Interface mutations in a nanobody designed against a CopG family protein

The target is a ribbon-helix-helix protein of the CopG family from unclassified Euryarchaeota.

Target sequence: MDTVKSLRLPDDLLKSVRYLAKRERLDESTAIRQLLALGTAEYAVRLYREGKITLNEAAELASVAPREMIDILLDHGVKGNITVSQARKALEYVLEAQASSHKTIHT

Starting nanobody, numbered sequentially rather than by an antibody scheme: EVQLVESGGGVVQPGGSLRLSCAASGFLFIAFRMSWVRQAPGKGPEWVSAISGYGGITYYADSVKGRFTISRDNSKNTLYLQMNSLRPEDTALYYCAKDSGPFSSGGLIISSQGTLVTVSS

The two are predicted to dock like this:
Amino acid sequence: MDTVKSLRLPDDLLKSVRYLAKRERLDESTAIRQLLALGTAEYAVRLYREGKITLNEAAELASVAPREMIDILLDHGVKGNITVSQARKALEYVLEAQASSHKTIHT
Amino acid sequence: EVQLVESGGGVVQPGGSLRLSCAASGFLFIAFRMSWVRQAPGKGPEWVSAISGYGGITYYADSVKGRFTISRDNSKNTLYLQMNSLRPEDTALYYCAKDSGPFSSGGLIISSQGTLVTVSS
């Protein structure tokens, strides 16, 4: 289900969109949508690295399954153990949160 | 519209090497995981290898691990498969596939043609 939005875009941004559309053989609408999708995934990676969202929340933001989001996170940390280290820290936080959900100590 | 065009297939002897290429267009290449799938005569399709959008992580089927190397050149919108130590059982039609990406999770979009690799003495 798609919603129509009208946007005023700077000329230099439109030139870049048009360049990409021509190079990739896309129409402009598709180029804009795919650029937004990539940018949204990049933002999800950043929030995850900063420990602000969980893996599942990052996957929802990027509209992928959690396993696919792990691949995206690793891809963005290909040069750096920094990204792998931050992903590990975020996973440790998720695992710790699950452990602290109180086993039903009375049942 | 997604276009995937393979090349580089041919006939080689066992132990030989080939490099397959796939030219991609119609989508933002760097945003998508890419895969190679093959189909041997009389058999169902077999997933071979995959590579993440930026190329930071690669995956291989056990049958090709250590012999095949997947790579991509995002400046040329091209996917590659370097095939070494080829065996007769690698004989198949090899297909390039667009895999998942943000807001596009799910099944593969596979080329219609493929490139034929024949390994025989």

All structures and mutation effects are computed predictions, with no experimental measurement behind them.

Trial 1 applies F27->N + G56->A to the starting design, the first incumbent. Binder F27 only grazes target E24, L26 and Q34, and the G56 backbone hydrogen-bonds to target D75. After these mutations, the binder is predicted to bind far more loosely. No reliable complex emerges, so the contacts cannot show which change is responsible.

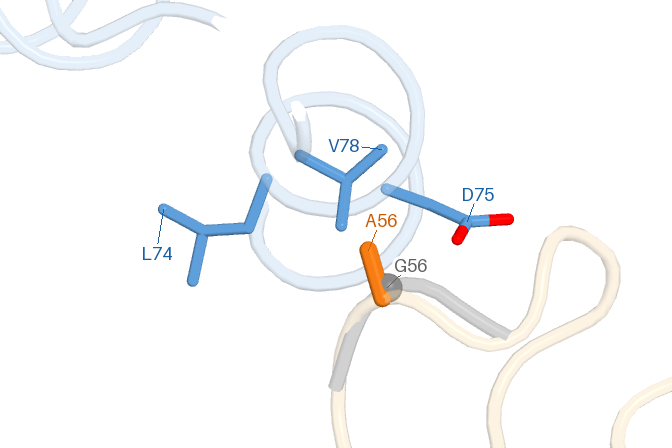
G56->A is overlaid on the earlier pose near target L74, D75 and V78, with the old side chain gray, the new one orange and target residues blue. Here and below, any dashes link polar atoms that lie close in one sampled model; only those that persist from model to model count as bonds in the text.

Trial 2 tests G56->A + G101->E + F103->L. Binder G56 bonds to target D75, G101 has no stable partner, and F103 rests on target A37. Compared with the incumbent, the set is predicted to roughly preserve affinity, and it is not adopted. A56 keeps the backbone bond and packs against target D75, E101 finds no steady partner, and L103 lies against target I72. Alanine thus appears tolerable at position 56, which casts suspicion on F27->N in trial 1.

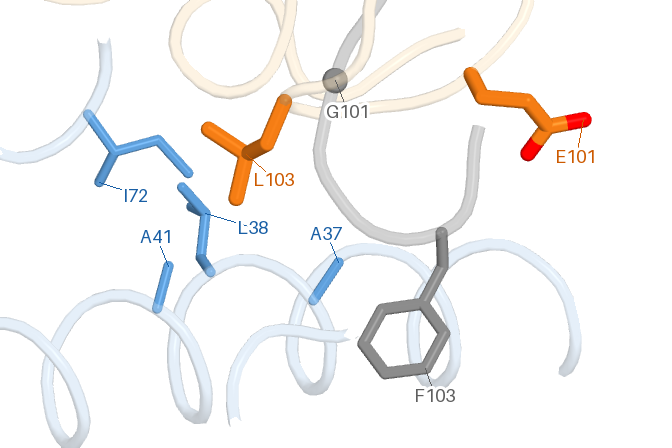
F103->L and G101->E are shown in the new pose with target A37, L38, A41 and I72.

Trial 3 makes I30->A + P102->Y. Binder I30 lightly brushes target L38, and P102 sits against target A37. In summary, the prediction is a large setback. The variant cannot be placed with confidence. Replacing the rigid proline with a bulky ring may distort the third binding loop, although the effect of I30->A is not separated out.

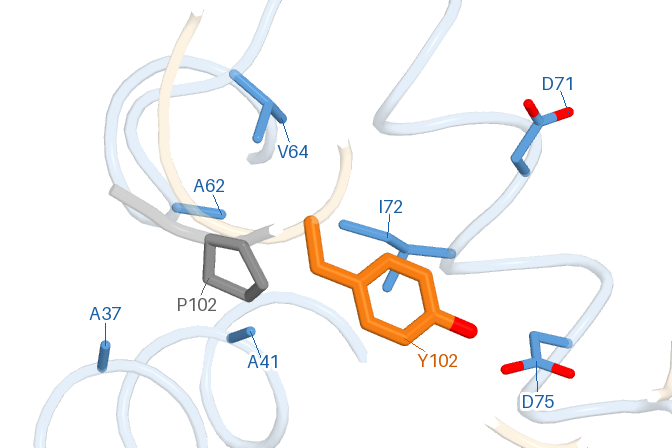
P102->Y is overlaid on the earlier pose near target A37, A41, V64 and I72.

Trial 4 combines Y54->P + G56->F + P102->Y. Binder Y54 hydrogen-bonds to target E42 and lies against D75 and H76. The Y54 and G56 backbones both bond to target D75, and P102 contacts target A37. With these changes, binding is expected to be much weaker, and no dependable pose is found. Proline has no backbone NH to offer an aspartate, a plausible cause, but P102->Y is also shared with the previous setback.

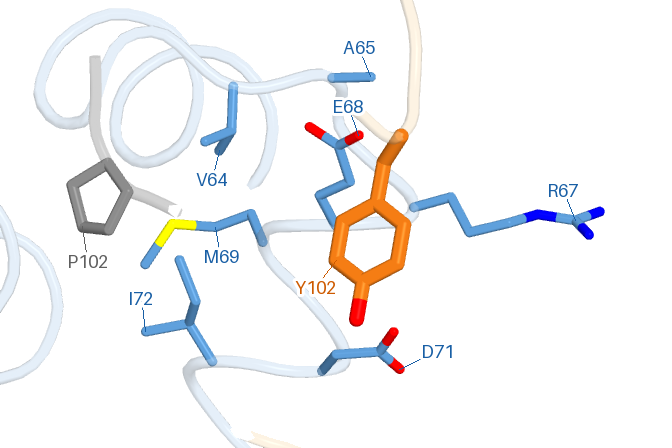
P102->Y is overlaid on the earlier pose near target V64, R67, E68, D71 and I72.

Trial 5 introduces G26->T + Y54->H. Binder G26 forms a backbone-to-backbone hydrogen bond with target E24, while Y54 engages target E42, D75 and H76. Relative to the incumbent, the pair is predicted to reduce affinity sharply, and the binding geometry is unresolved. Threonine may resist a backbone shape that glycine allows, or histidine may suit its site poorly.

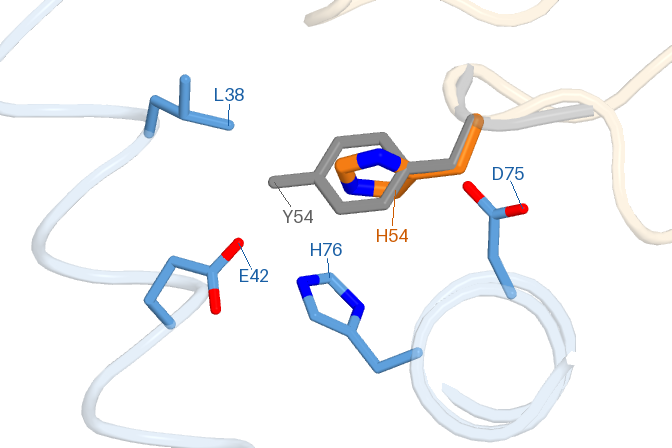
Y54->H is overlaid on the earlier pose near target L38, E42, D75 and H76.

Trial 6 tests S100->R + S105->G. Binder S100 has no consistent contact, whereas S105 touches and hydrogen-bonds to target E68. The computed result is a major setback, with no trustworthy pose. Glycine removes a hydroxyl suited to the glutamate and may loosen the loop, while arginine adds bulk and charge. Either could account for the loss.

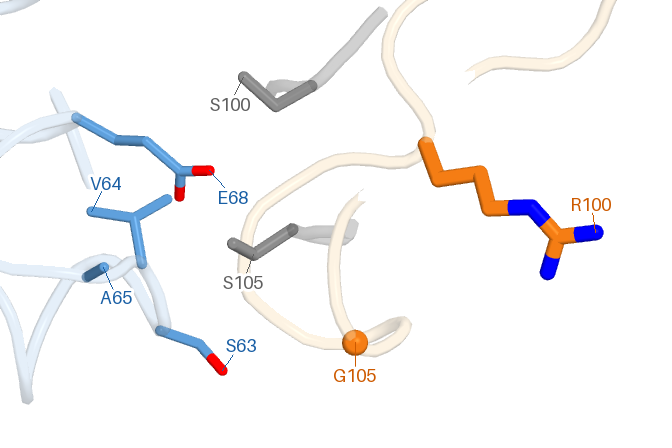
S105->G and S100->R are overlaid on the earlier pose near target S63, V64, A65 and E68.

Trial 7 makes A31->I + I57->V. Binder A31 makes no lasting contact, and I57 leans on target L74. After these mutations, the binder is predicted to bind more tightly, and it becomes the incumbent. I31 reaches target Q34 and L38, and V57 still meets target L74. Contacts from binder L28, S75 and F103 to target L35, R23 and A37, respectively, disappear. The added nonpolar packing at position 31 is the likelier source of the gain, though neither mutation is tested alone.

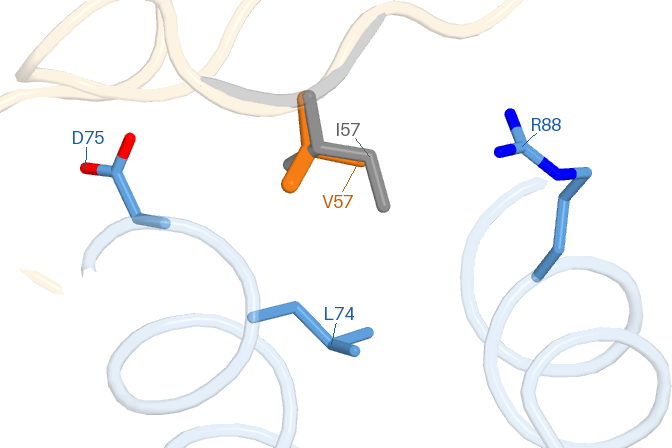
I57->V is shown in the new pose with target L74, D75 and R88.

Trial 8 applies S52->T + S105->D. Binder S52 touches and hydrogen-bonds to target D75. S105 does the same with target E68, and its backbone bonds to target E68 and Q98. Against the new incumbent, the pair is predicted to lower affinity greatly, and no credible complex results. One possible reason is excess negative charge, since the new aspartate would sit near target E68 in a loop already carrying binder D99.

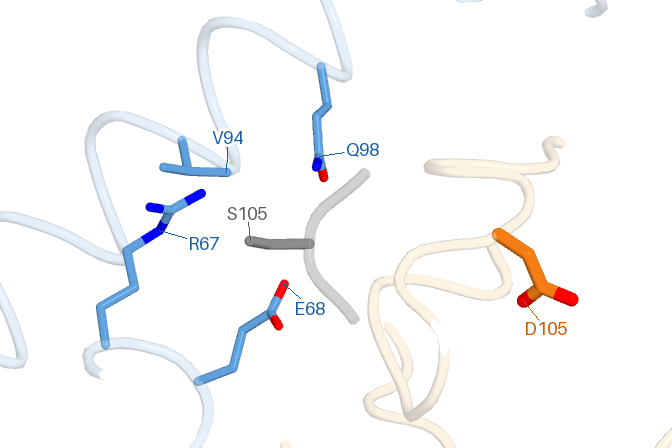
S105->D is overlaid on the earlier pose near target R67, E68, V94 and Q98.

Trial 9 tests S52->T + D99->F + S105->D. The two serines engage target D75, E68 and Q98 as before, and binder D99 scarcely reaches target Q98. The predicted outcome is an improvement, and all three mutations are carried forward. F99 packs against target L95, and T52 keeps the hydrogen bond to target D75 while resting on D71. Binder D105 forms a salt bridge with target R67, contacts L91 and retains the backbone bonds, although it lies close to the like charge of target E68.

Only D99->F distinguishes this variant from that of trial 8, so it accounts for the reversal in this background. Exchanging a carboxylate for an aromatic ring beside a leucine probably adds hydrophobic packing, and it also makes the loop less negative.

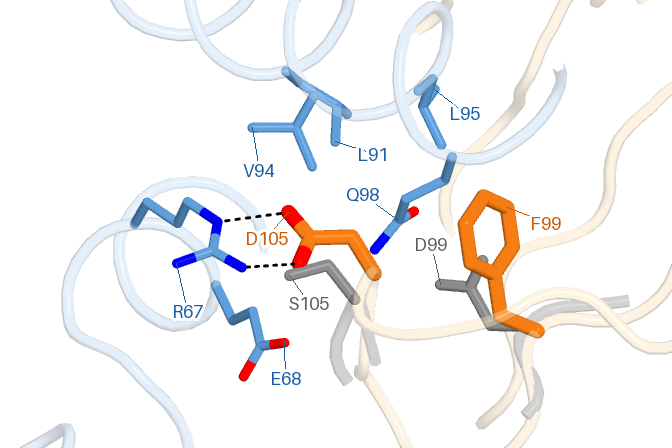
S105->D and D99->F are shown with target R67, E68, L91, L95 and Q98.

Trial 10 combines R33->M + F103->S + D105->Y. Binder R33 and D105 form salt bridges with target D71 and R67, respectively, and F103 now lies among target L38, A41 and I72. Once mutated, the binder is expected to hold the target much more loosely. M33 contacts target L91, S103 target E68 and D71, and Y105 target R67 and E68. Both salt bridges vanish, as does the bond from binder Y59 to target D71. The new packing apparently cannot replace the charge pairs and the aromatic ring together.

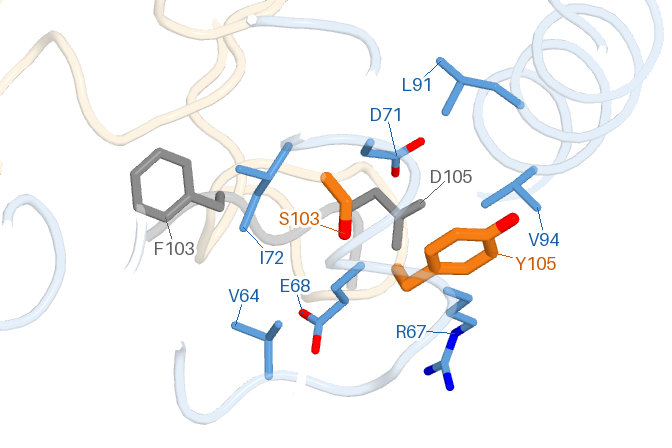
D105->Y and F103->S are shown with target R67, E68, D71 and I72.

Trial 11 makes L28->Y + R33->L. Binder L28 fits against target L20 and Q34, with a backbone bond to the latter, and R33 pairs with target D71. Compared with the incumbent, these mutations are expected to reduce affinity severely. No pose is well supported. Leucine cannot form the salt bridge, and tyrosine may be too large for the site beside target L20.

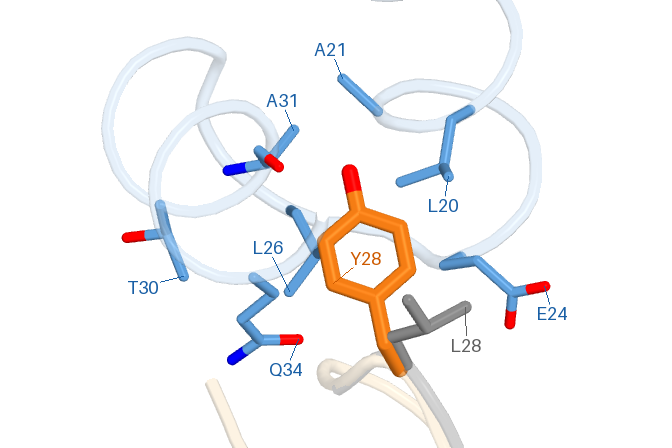
L28->Y is overlaid on the earlier pose near target L20, E24, L26 and Q34.

Trial 12 introduces F99->D + G106->S. Binder F99 covers target L95, and the G106 backbone bonds to target Q98. The prediction amounts to a large setback, with the binder's placement uncertain. This agrees with trial 8, where D99 also accompanies T52 and D105, although G106->S may contribute.

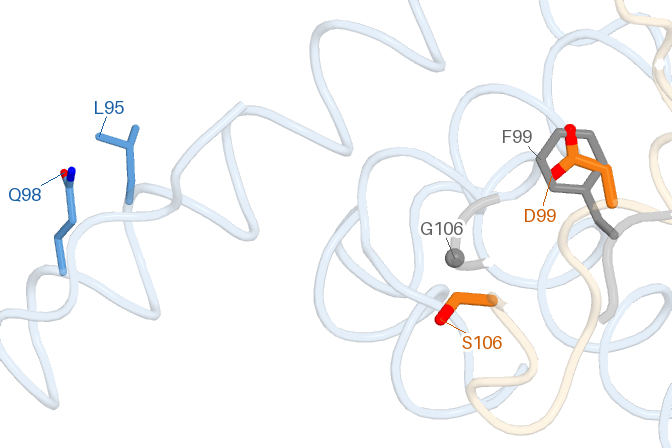
F99->D and G106->S are shown with target L95 and Q98.

Trial 13 tests T52->S + S104->G + D105->G. Binder T52 engages target D71 and D75, S104 hydrogen-bonds to target E68, and D105 pairs with target R67. After these mutations, the binder is predicted to bind more loosely. S52 still bonds to target D75, but G104 hardly reaches target E68, and G105 keeps only its backbone bond to that residue. The lost salt bridge and a more flexible loop are plausible causes.

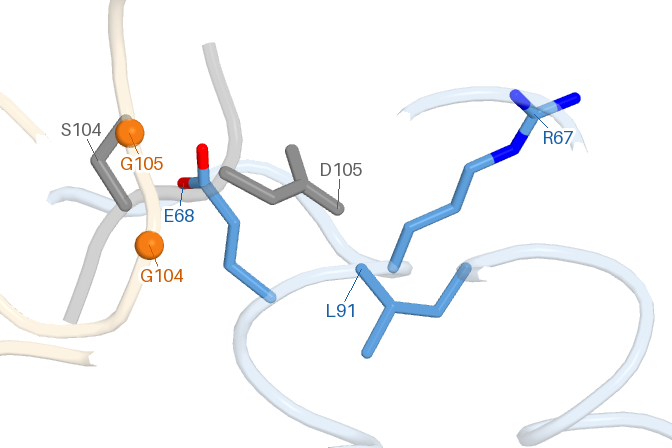
D105->G and S104->G are shown with target R67, E68 and L91.

Trial 14 restores two starting residues through I31->A + D105->S. Binder I31 contacts target Q34 and L38, and D105 engages target R67, E68, L91 and Q98. Relative to the incumbent, the pair is predicted to reduce affinity. A31 has no stable contact, and S105 bonds to target E68 but cannot form the salt bridge. This suggests that the isoleucine packing, the aspartate contacts or both are useful.

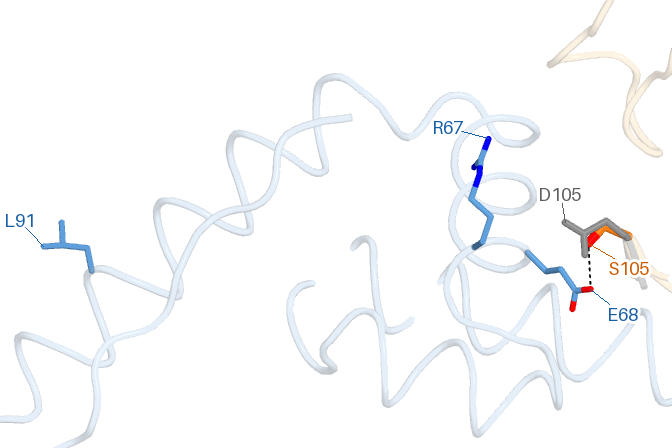
D105->S is shown with target R67, E68 and L91.

Trial 15 combines F27->N + T52->H + T58->F. Binder F27 skims target E24, L26 and Q34, T52 contacts target D71 and D75, and the T58 backbone bonds to target R88. In sum, the modelled effect is a severe setback, without a reliable pose. Histidine may crowd a site that accepts serine and threonine. F27->N is again suspect, perhaps because the ring supports the binder's own loop.

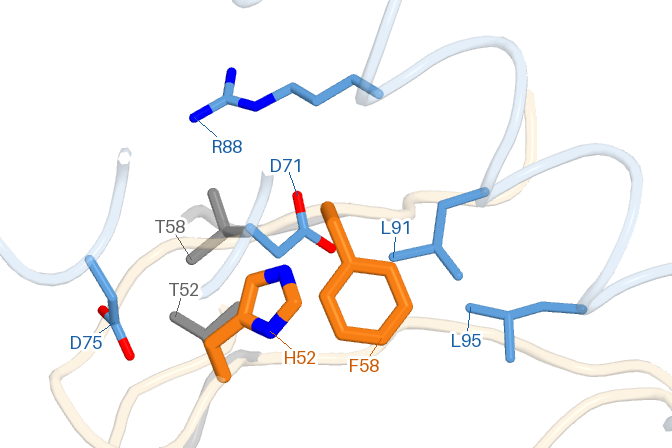
T52->H and T58->F are overlaid on the earlier pose near target D71, D75, R88 and L91.

Trial 16 applies T52->S + F103->G. Binder T52 meets target D71 and D75, and F103 occupies the nonpolar patch of target L38, A41 and I72. With this pair, binding is expected to be far weaker, and no convincing complex is obtained. Serine at position 52 supports a defined pose in earlier designs, so removal of the F103 ring is the more probable cause.

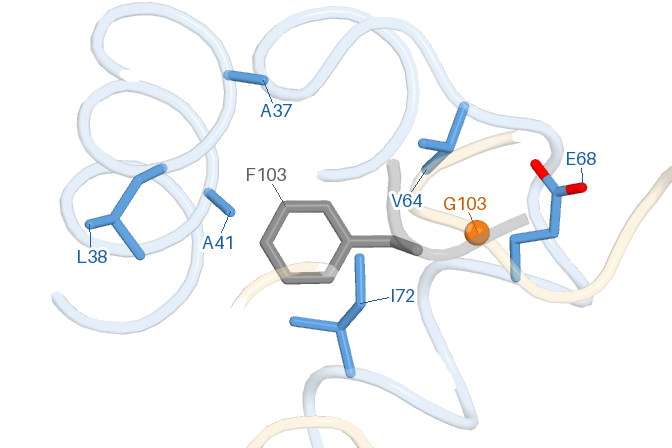
F103->G is shown with target A37, L38, A41, V64 and I72.

Trial 17 makes Y54->L + G106->R. Binder Y54 hydrogen-bonds to target E42 and contacts D75 and H76, and the G106 backbone bonds to target Q98. Compared with the incumbent, the pair is predicted to enhance affinity, and both mutations are kept. L54 retains the backbone bond to target D75 and the packing against D75 and H76, so the bond to target E42 appears dispensable. R106 loses the backbone bond and approaches the like charge of target R67.

Elsewhere, binder F103 exchanges target L38 for V64, D105 gains packing against target R67, and S104 loses its bond to target E68. These mixed changes do not clearly explain the gain.

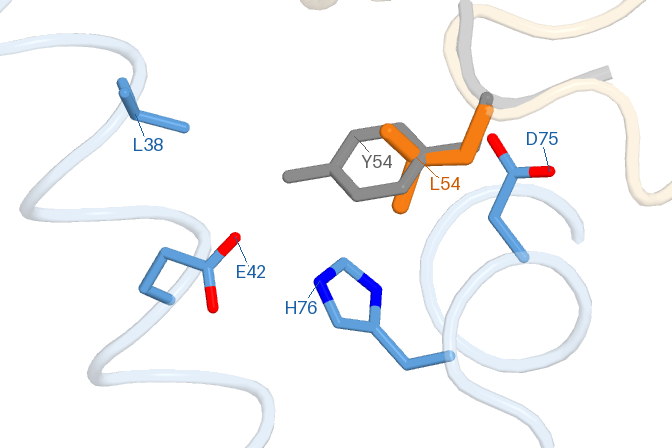
Y54->L is shown with target L38, E42, D75 and H76.

The best design overall comes from trial 17. It carries A31->I + S52->T + Y54->L + I57->V + D99->F + S105->D + G106->R, has a confidently modelled interface, and is predicted to bind far better than the starting nanobody.

Final sequence: EVQLVESGGGVVQPGGSLRLSCAASGFLFIIFRMSWVRQAPGKGPEWVSAITGLGGVTYYADSVKGRFTISRDNSKNTLYLQMNSLRPEDTALYYCAKFSGPFSDRGLIISSQGTLVTVSS

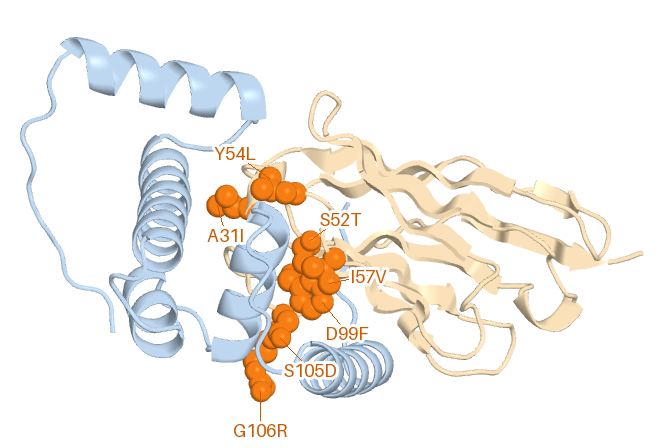
The whole final complex is shown with the target pale blue, the binder pale orange and the side chains that differ from the start as orange spheres.

The predictions favor a binder that meets the target's acidic helix with complementary polar groups. Target D71 takes a salt bridge from binder R33 and a hydrogen bond from Y59. Target D75 takes hydrogen bonds from a small hydroxyl side chain at binder position 52 and from the backbone of positions 53 to 56. Aspartate at binder position 105 pairs with target R67, but is favored only alongside F99.

Around this polar center, the predictions favor hydrophobic side chains: binder L28 on target L20, I31 on target Q34 and L38, V57 on target L74, F99 on target L95, and F103 on target A37, A41, V64 and I72. Leucine suffices at binder position 54. Changes to avoid, judged mostly from combined mutations, include removing either of these salt bridges, stripping the rings from binder F27 or F99, shrinking F103 to serine or glycine, placing proline at position 54, and introducing much bulkier residues at positions 26, 28, 52 or 102.